The binder covers a patch of an HTH deoR-type domain-containing protein made up of one face of a helix, a neighboring strand and the loop that follows it.

Target sequence: MRLLDLIFYLLKCSSKVTIKELAKTFNVSTKTIQRDLDKLSILGIPIIIYRGKDGGVEIDKNYIIAKQVLKQSDYCALITSLYIGEHLSESIHEASLIDKFRLMDPNKCSDIINHLQKRLIIDLPYPNFDLESELCQIINQALDNRAFIKLKINHEMIEVLPISYVLKPEGLCLYCYTGEYLLIQLAHICEANLSSKICTDIIIDYNDNKEKIKFI

Starting nanobody: QVQLVESGGGLVQAGGSLKVSCAASGRTVSELNIAWFRQAPGKEREFVSGIKTSGLLEYADSVKGRFTISRDNTKNTVSLQMDSLKPEDTAVYYCAAVPDYVDGTDPAEDFDYWGQGTQVTVSS

The predicted pose of the binder on its target:
């Protein structure tokens, strides 16, 4: 269909393209292209026309469109991923992205969603990992700055360098260093506070150190 | 019957910013093709920017990247944000409107309703 092909063409162009060039490319009159651009604007595609000698047509560069490039199998993968993600994360669930896909393309999405709900039951202990939580915001600051944090776990305080999050069947964990390597379940952390302490030791990544970590 | 009132003009230094607004009465701005024209002394009125009922945006090439047109249905206004202003932008800026009876609005003579204009002066 010409309208969809016009969107693809405009999204692929690195610079403005003239209405005359579009008319030639699609083998239609310039008046037909102008009507097509108006129709695309009604549909919510942010079309911009520049008038003058160096004028042309473009789609607003802040516009993100994935719908017209996605195959049926891509929708299946995306929806399955979101379905699983909603059961693992409250922030993904609250975003309601599956509902948005259902509204945008009900014919492609409804059968996939209904099929998943009947066949795939996600029965995990609910580690509601939320990387936007207040605790995680503090940990994220320490990760960004390569800074130590003070963690309260049970009635004890420990000072550690956070290295990475690790998602395990037990839930979300924090891989840390304090002279030795620890794997701490976030559910066991009561408080976290930033420290000004700086680590000068060489740090071993989780994937290179899996077999010798103390899990707490 | 549609009435258009421009506001927001004034004096600004080169490189500065200014926002002009066009308040409509009699009809909602979403039912109108609305455009900004400008006229410098001794020159013909020229198209600056427009917004169609469809939401399609148009700009003169001379204001590309510097001017932004927007529509606010709640206030029933169309505004032109003018950044990186040059002395060449000095003109009286007019808001014009026409109901959507056909595709496209282009020359000044195609517009039925005009405001009184607002002066924009850019000093060096």
């Amino acid at each position: 269909m010409r309208l969809l092909d016009l969107i693809f063409y405009l999204l692929k162009c690195s610079s403005k393209v003239t209405i005359k060039e579009l008319a030639k490319t699609f083998n239609v009159s310039t008046k037909t292209i102008q009507r097509d651009l108006d129709k695309l604007s009604i549909l919510g595609i942010p079309i911009i026309i520049y008038r003058g000698k160096d004028g042309g047509v473009e789609i607003d560069k802040n516009y993100i469109i994935a719908k017209q490039v996605l195959k049926q199998s891509d929708y299946c993968a995306l929806i399955t991923s979101l379905y699983i993600g909603e059961h693992l994360s409250e922030s993904i669930h609250e975003a309601s992205l599956i509902d948005k896909f259902r509204l945008m393309d009900p014919n492609k999405c409804s059968d996939i969603i209904n099929h998943l709900q009947k066949r795939l039951i996600i029965d995990l202990p609910y580690p509601n990992f939320d990387l936007e939580s207040e605790l995680c915001q503090i940990i994220n600051q320490a990760l960004d700055n390569r800074a130590f944090i003070k963690l309260k776990i049970n009635h004890e305080m420990i000072e550690v360098l956070p290295i990475s999050y690790v998602l395990k069947p037990e839930g979300l964990c924090l891989y840390c260093y304090t002279g030795e390597y620890l794997l701490i379940q976030l559910a066991h952390i009561c408080e976290a506070n930033l420290s000004s302490k700086i680590c000068t030791d060489i740090i071993i990544d989780y994937n290179d150190n899996k077999e010798k970590i103390k899990f707490i | 019957q549609v009435q258009l009132v421009e506001s927001g003009g004034g004096l600004v230094q080169a490189g500065g910013s200014l926002k002009v607004s066009c308040a409509a009465s009699g009809r909602t701005v979403s039912e109108l093709n609305i455009a900004w024209f400008r006229q410098a002394p001794g020159k013909e009125r020229e198209f600056v920017s427009g917004i169609k009922t469809s939401g399609l945006l148009e700009y003169a090439d001379s204001v590309k990247g510097r001017f932004t047109i927007s529509r606010d249905n709640t206030k029933n206004t169309v505004s032109l944000q003018m950044d990186s202003l040059k002395p060449e932008d000095t003109a009286v800026y007019y808001c014009a409107a026409v109901p959507d009876y056909v595709d496209g609005t282009d020359p000044a003579e195609d517009f039925d309703y005009w405001g009184q204009g607002t002066q924009v002066t850019v000093s060096s």

Residues are numbered sequentially along each chain, not by an antibody scheme. Every structure and every verdict on binding here comes from computation, not measurement. Each mutant is compared with the working design, the best so far.

## Mutant 1: V98T, D103Y

What do V98T and D103Y do in the binder's CDR3? They are predicted to stabilize the complex. The starting nanobody has no reliable placement on the target, but this mutant does, with Y103 resting against target Q34. T98 makes no lasting target contact, and the two effects cannot be separated. Both mutations enter the working design.

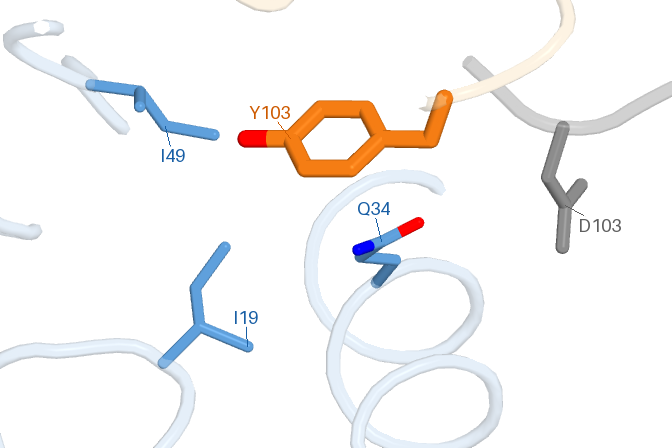
D103Y near target I19, Q34 and I49, with the old binder laid onto the new pose, the old side chain gray, the new one orange and target residues blue. In every panel, a dashed line is a polar contact in that particular model; the discussion ignores those that don't recur across predictions.

## Mutant 2: S54L, L57D, Y59M

How does CDR2 respond to S54L, L57D and Y59M? Predicted affinity is far lower, with no dependable pose. In the working design, S54 hydrogen-bonds to target D38, while the backbones of L57 and Y59 pair with target I47, I49 and R51. Any of the three mutations could upset this arrangement.

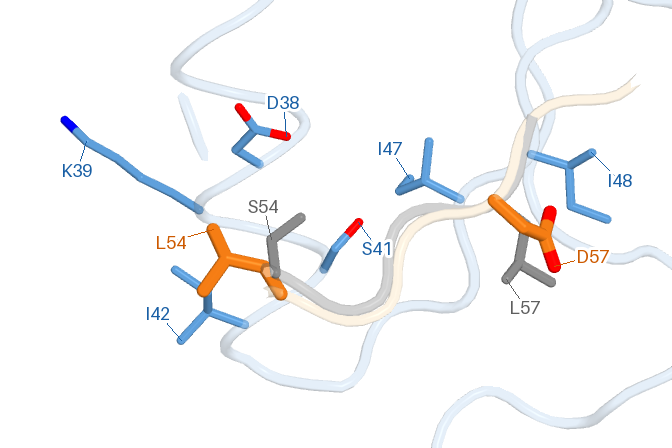
S54L and L57D overlaid on the earlier pose, near target D38, I42 and I47.

## Mutant 3: K52N, Y101F

What follows from K52N in CDR2 and Y101F in CDR3? The result is a large predicted loss, and the binder's placement becomes uncertain. Asparagine lacks the charge for K52's salt bridge to target D38, and phenylalanine lacks the hydroxyl for Y101's hydrogen bond to target R51. Either could matter.

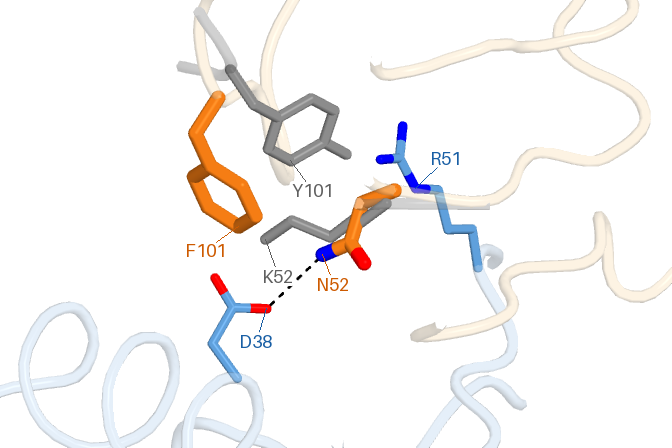
Y101F and K52N with target D38 and R51.

## Mutant 4: V102P, Y103D

Do V102P and Y103D alter binding? Predicted affinity is about level, so neither is kept. Binder position 102 has no stable contact either way, and D103 gives up the packing on target Q34. That contact may therefore be dispensable, unless the proline compensates.

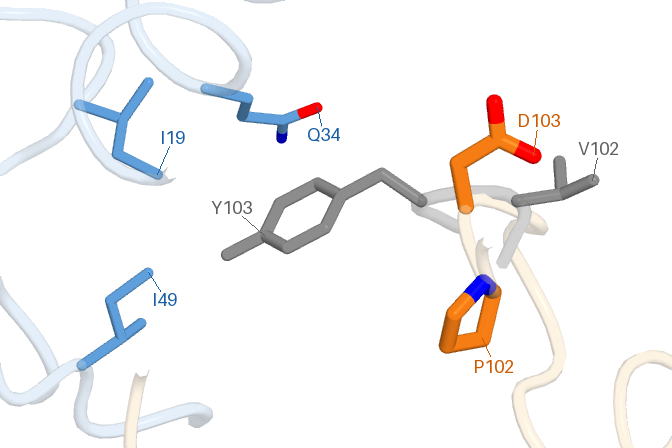
Y103D and V102P near target I19, Q34 and I49.

## Mutant 5: L56F

What does L56F do alone in CDR2? It is predicted to diminish binding sharply, leaving no convincing pose. Binder L56 nestles against target L37, I47 and I49. Phenylalanine is also hydrophobic, so its larger, rigid ring probably fits this patch poorly.

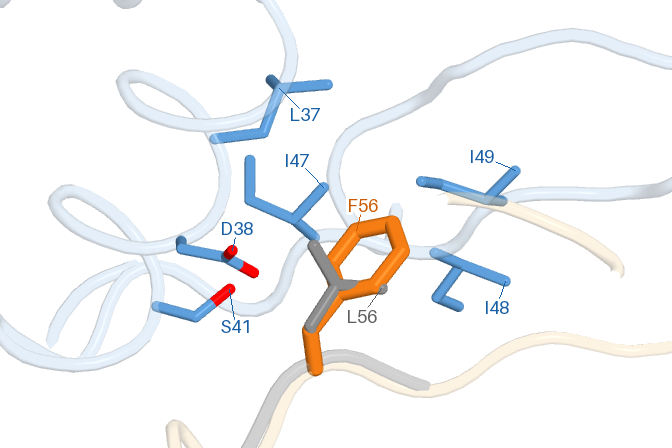
L56F overlaid on the earlier pose, beside target L37, I47 and I49.

## Mutant 6: S54I

And S54I alone? This mutant is much less likely to bind, by the model, and cannot be placed reliably. Binder S54 lies against target D38 and I42, hydrogen-bonding to D38. Replacing its hydroxyl with hydrocarbon bulk beside a carboxylate is the likely cost.

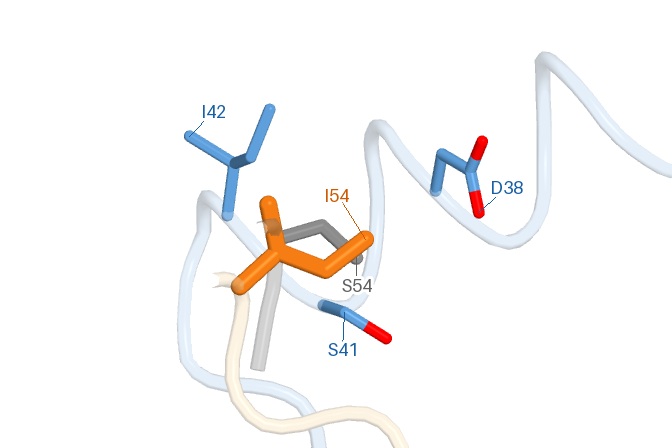
S54I with target D38, S41 and I42.

## Mutant 7: S54H, L56F, Y101N

What happens when S54H, L56F and Y101N combine? They are predicted to destabilize the complex severely, and no trustworthy pose emerges. The old side chains engage target D38, the hydrophobic patch and R51, respectively. L56F is damaging alone, so the roles of the other two remain unclear.

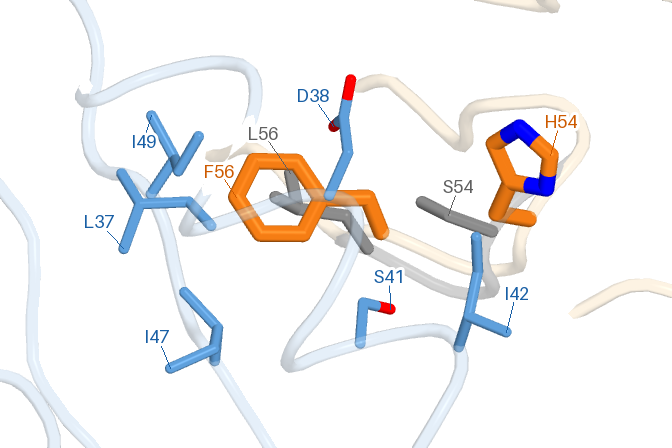
L56F and S54H among target L37, D38, I42, I47 and I49.

## Mutant 8: L56I, Y59F

How do L56I and Y59F fare in CDR2? Predicted affinity is higher, and both join the working design. I56 keeps leucine's hydrophobic partners and adds target D38 and S41, while binder positions 54 and 56 gain backbone hydrogen bonds to S41. F59 preserves tyrosine's backbone pairing and its packing on target I48 and Y50. Neither mutation can take sole credit.

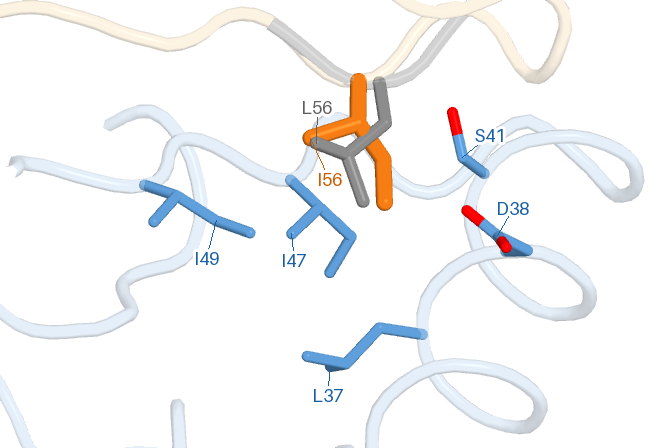
L56I with target L37, D38, S41, I47 and I49.

## Mutant 9: L57G, Y103Q

Where do L57G and Y103Q lead? They bring a steep predicted loss. G57 retains the backbone bond to target I49 but loses the one to I47, perhaps because glycine loosens the strand. Q103 touches target K31, replacing tyrosine's packing on Q34 and its hydrogen bond to D38.

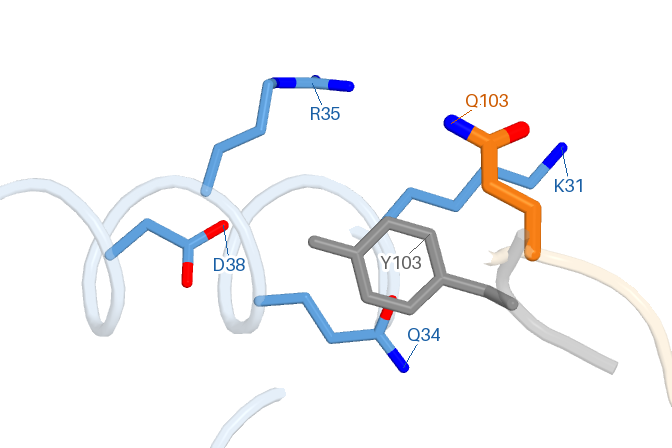
Y103Q with target K31, Q34, R35 and D38.

## Mutant 10: Y103K

What is the effect of Y103K? It is predicted to boost binding and is carried forward. K103 still leans on target Q34 but lacks tyrosine's bond to D38. Binder Y101 now bonds to D38, and binder D106 forms a salt bridge with target R51, so the benefit may come from CDR3 resettling.

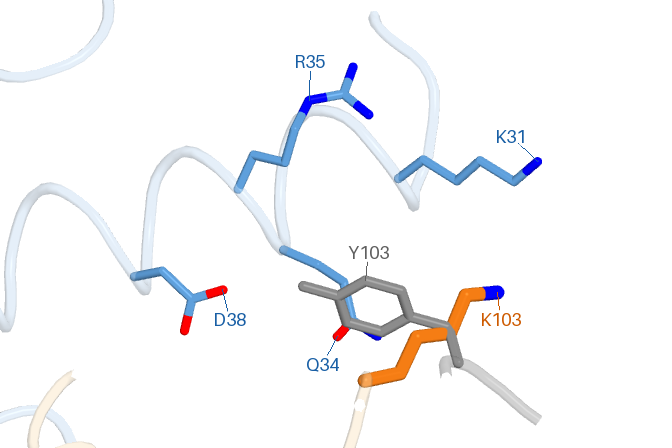
Y103K beside target K31, Q34, R35 and D38.

## Mutant 11: F59Y, K103Y

What if F59Y and K103Y restore both tyrosines? Predicted affinity is lower, and the working design stands. Position 59 keeps the same partners, and Y103 touches target K31 as well as Q34. These contacts do not explain the loss, though it agrees with the preceding preference for lysine.

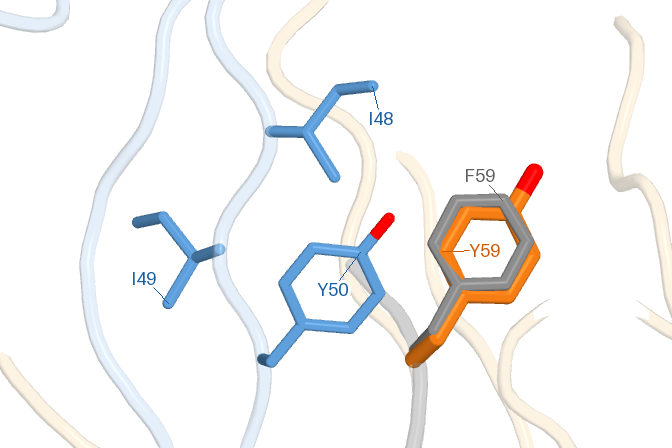
F59Y with target I48, I49 and Y50.

## Mutant 12: I56L, K103Y, T105L

How do I56L, K103Y and T105L act together? They give a predicted gain, and all three are adopted. Y103 lies against target K31 and Q34 and hydrogen-bonds to R35, while L105 only grazes target R51. Binder framework residue D61 gains contacts with target R51, G52 and the K53 backbone. These additions may outweigh the loss of both backbone bonds to target S41 and of binder D106's salt bridge.

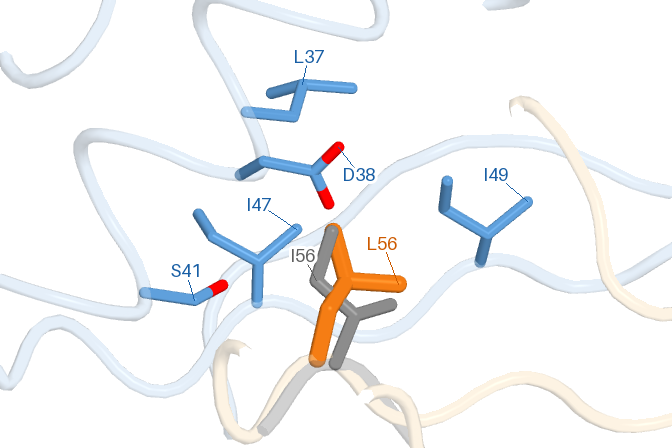
I56L among target L37, S41, I47 and I49.

## Mutant 13: L56I

What does L56I do by itself? Predicted binding is essentially unchanged, so leucine stays. The backbone bonds to target S41 return, but binder D61 loses its new contacts, which may be an even trade.

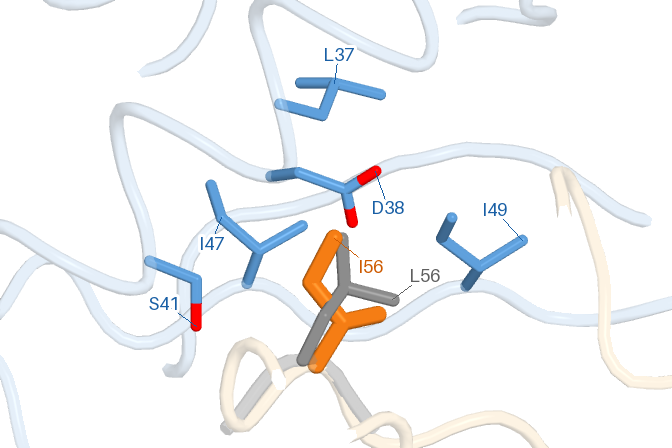
L56I beside target L37, S41, I47 and I49.

## Mutant 14: K52Y, S54Y, L57P

What comes of K52Y, S54Y and L57P? By the model, the nanobody is far less likely to bind, and it finds no credible pose. The tyrosines replace two side chains that bond to target D38. Proline lacks the backbone NH used in strand pairing, so all three mutations are plausible causes.

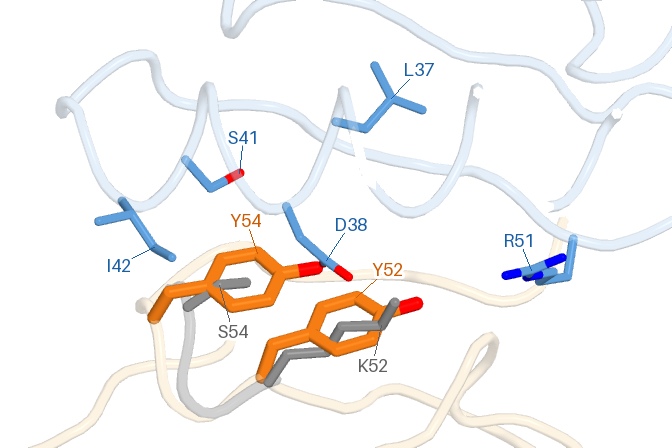
S54Y and K52Y overlaid on the earlier pose, near target D38, S41 and I42.

## Mutant 15: S54H, Y103Q

How do S54H and Y103Q affect the complex? They are predicted to destabilize it greatly. H54 bonds to target S41 instead of D38, and Q103 bonds to target Q34 and the K31 backbone instead of R35. Binder D61 also loses contacts with target R51, G52 and K53. The new bonds apparently do not compensate.

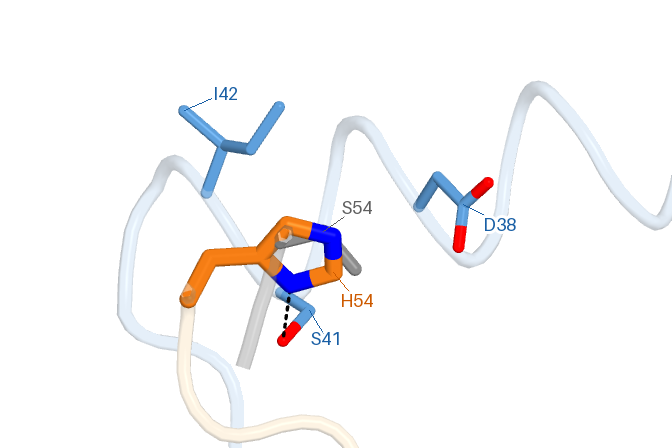
S54H with target D38, S41 and I42.

## The resulting design

Mutant 12 is the best overall, differing from the start by Y59F, V98T, D103Y and T105L. Its predicted binding is far better, although the modelled interface is only moderately certain.

Final sequence: QVQLVESGGGLVQAGGSLKVSCAASGRTVSELNIAWFRQAPGKEREFVSGIKTSGLLEFADSVKGRFTISRDNTKNTVSLQMDSLKPEDTAVYYCAATPDYVYGLDPAEDFDYWGQGTQVTVSS

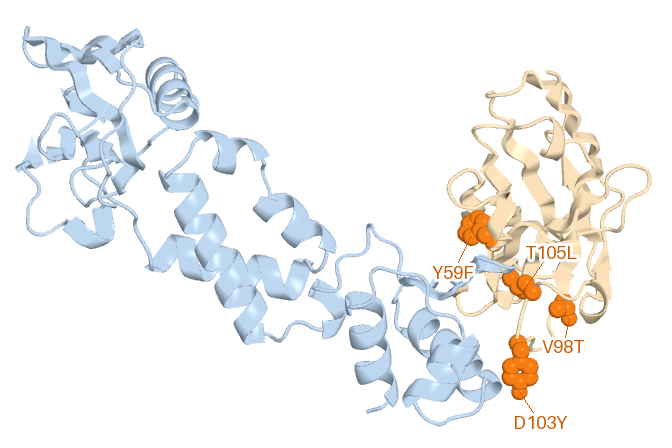
The whole final complex, with the target pale blue, the binder pale orange and side chains that differ from the start as orange spheres.

## What this target wants

The predictions favor an interface built around CDR2. Target D38 is met by a positive K52 and a small, hydrogen-bonding S54. Leucine or isoleucine at binder position 56 suits target L37, I47 and I49. Binder positions 57 and 59 pair backbones with the target strand, with an aromatic ring at 59 against target I48 and Y50.

Around this core, binder E58, D61 and D106 engage target R51, and binder Y101 bonds to target D38. Position 103 appears more tolerant, with lysine and tyrosine each featuring in predicted gains.

The predictions disfavor bulk at binder position 54 and phenylalanine at 56. With less certainty, since these mutations come only in combinations, they also argue against replacing K52 or Y101, against glutamine at 103, and against glycine, proline or aspartate at 57.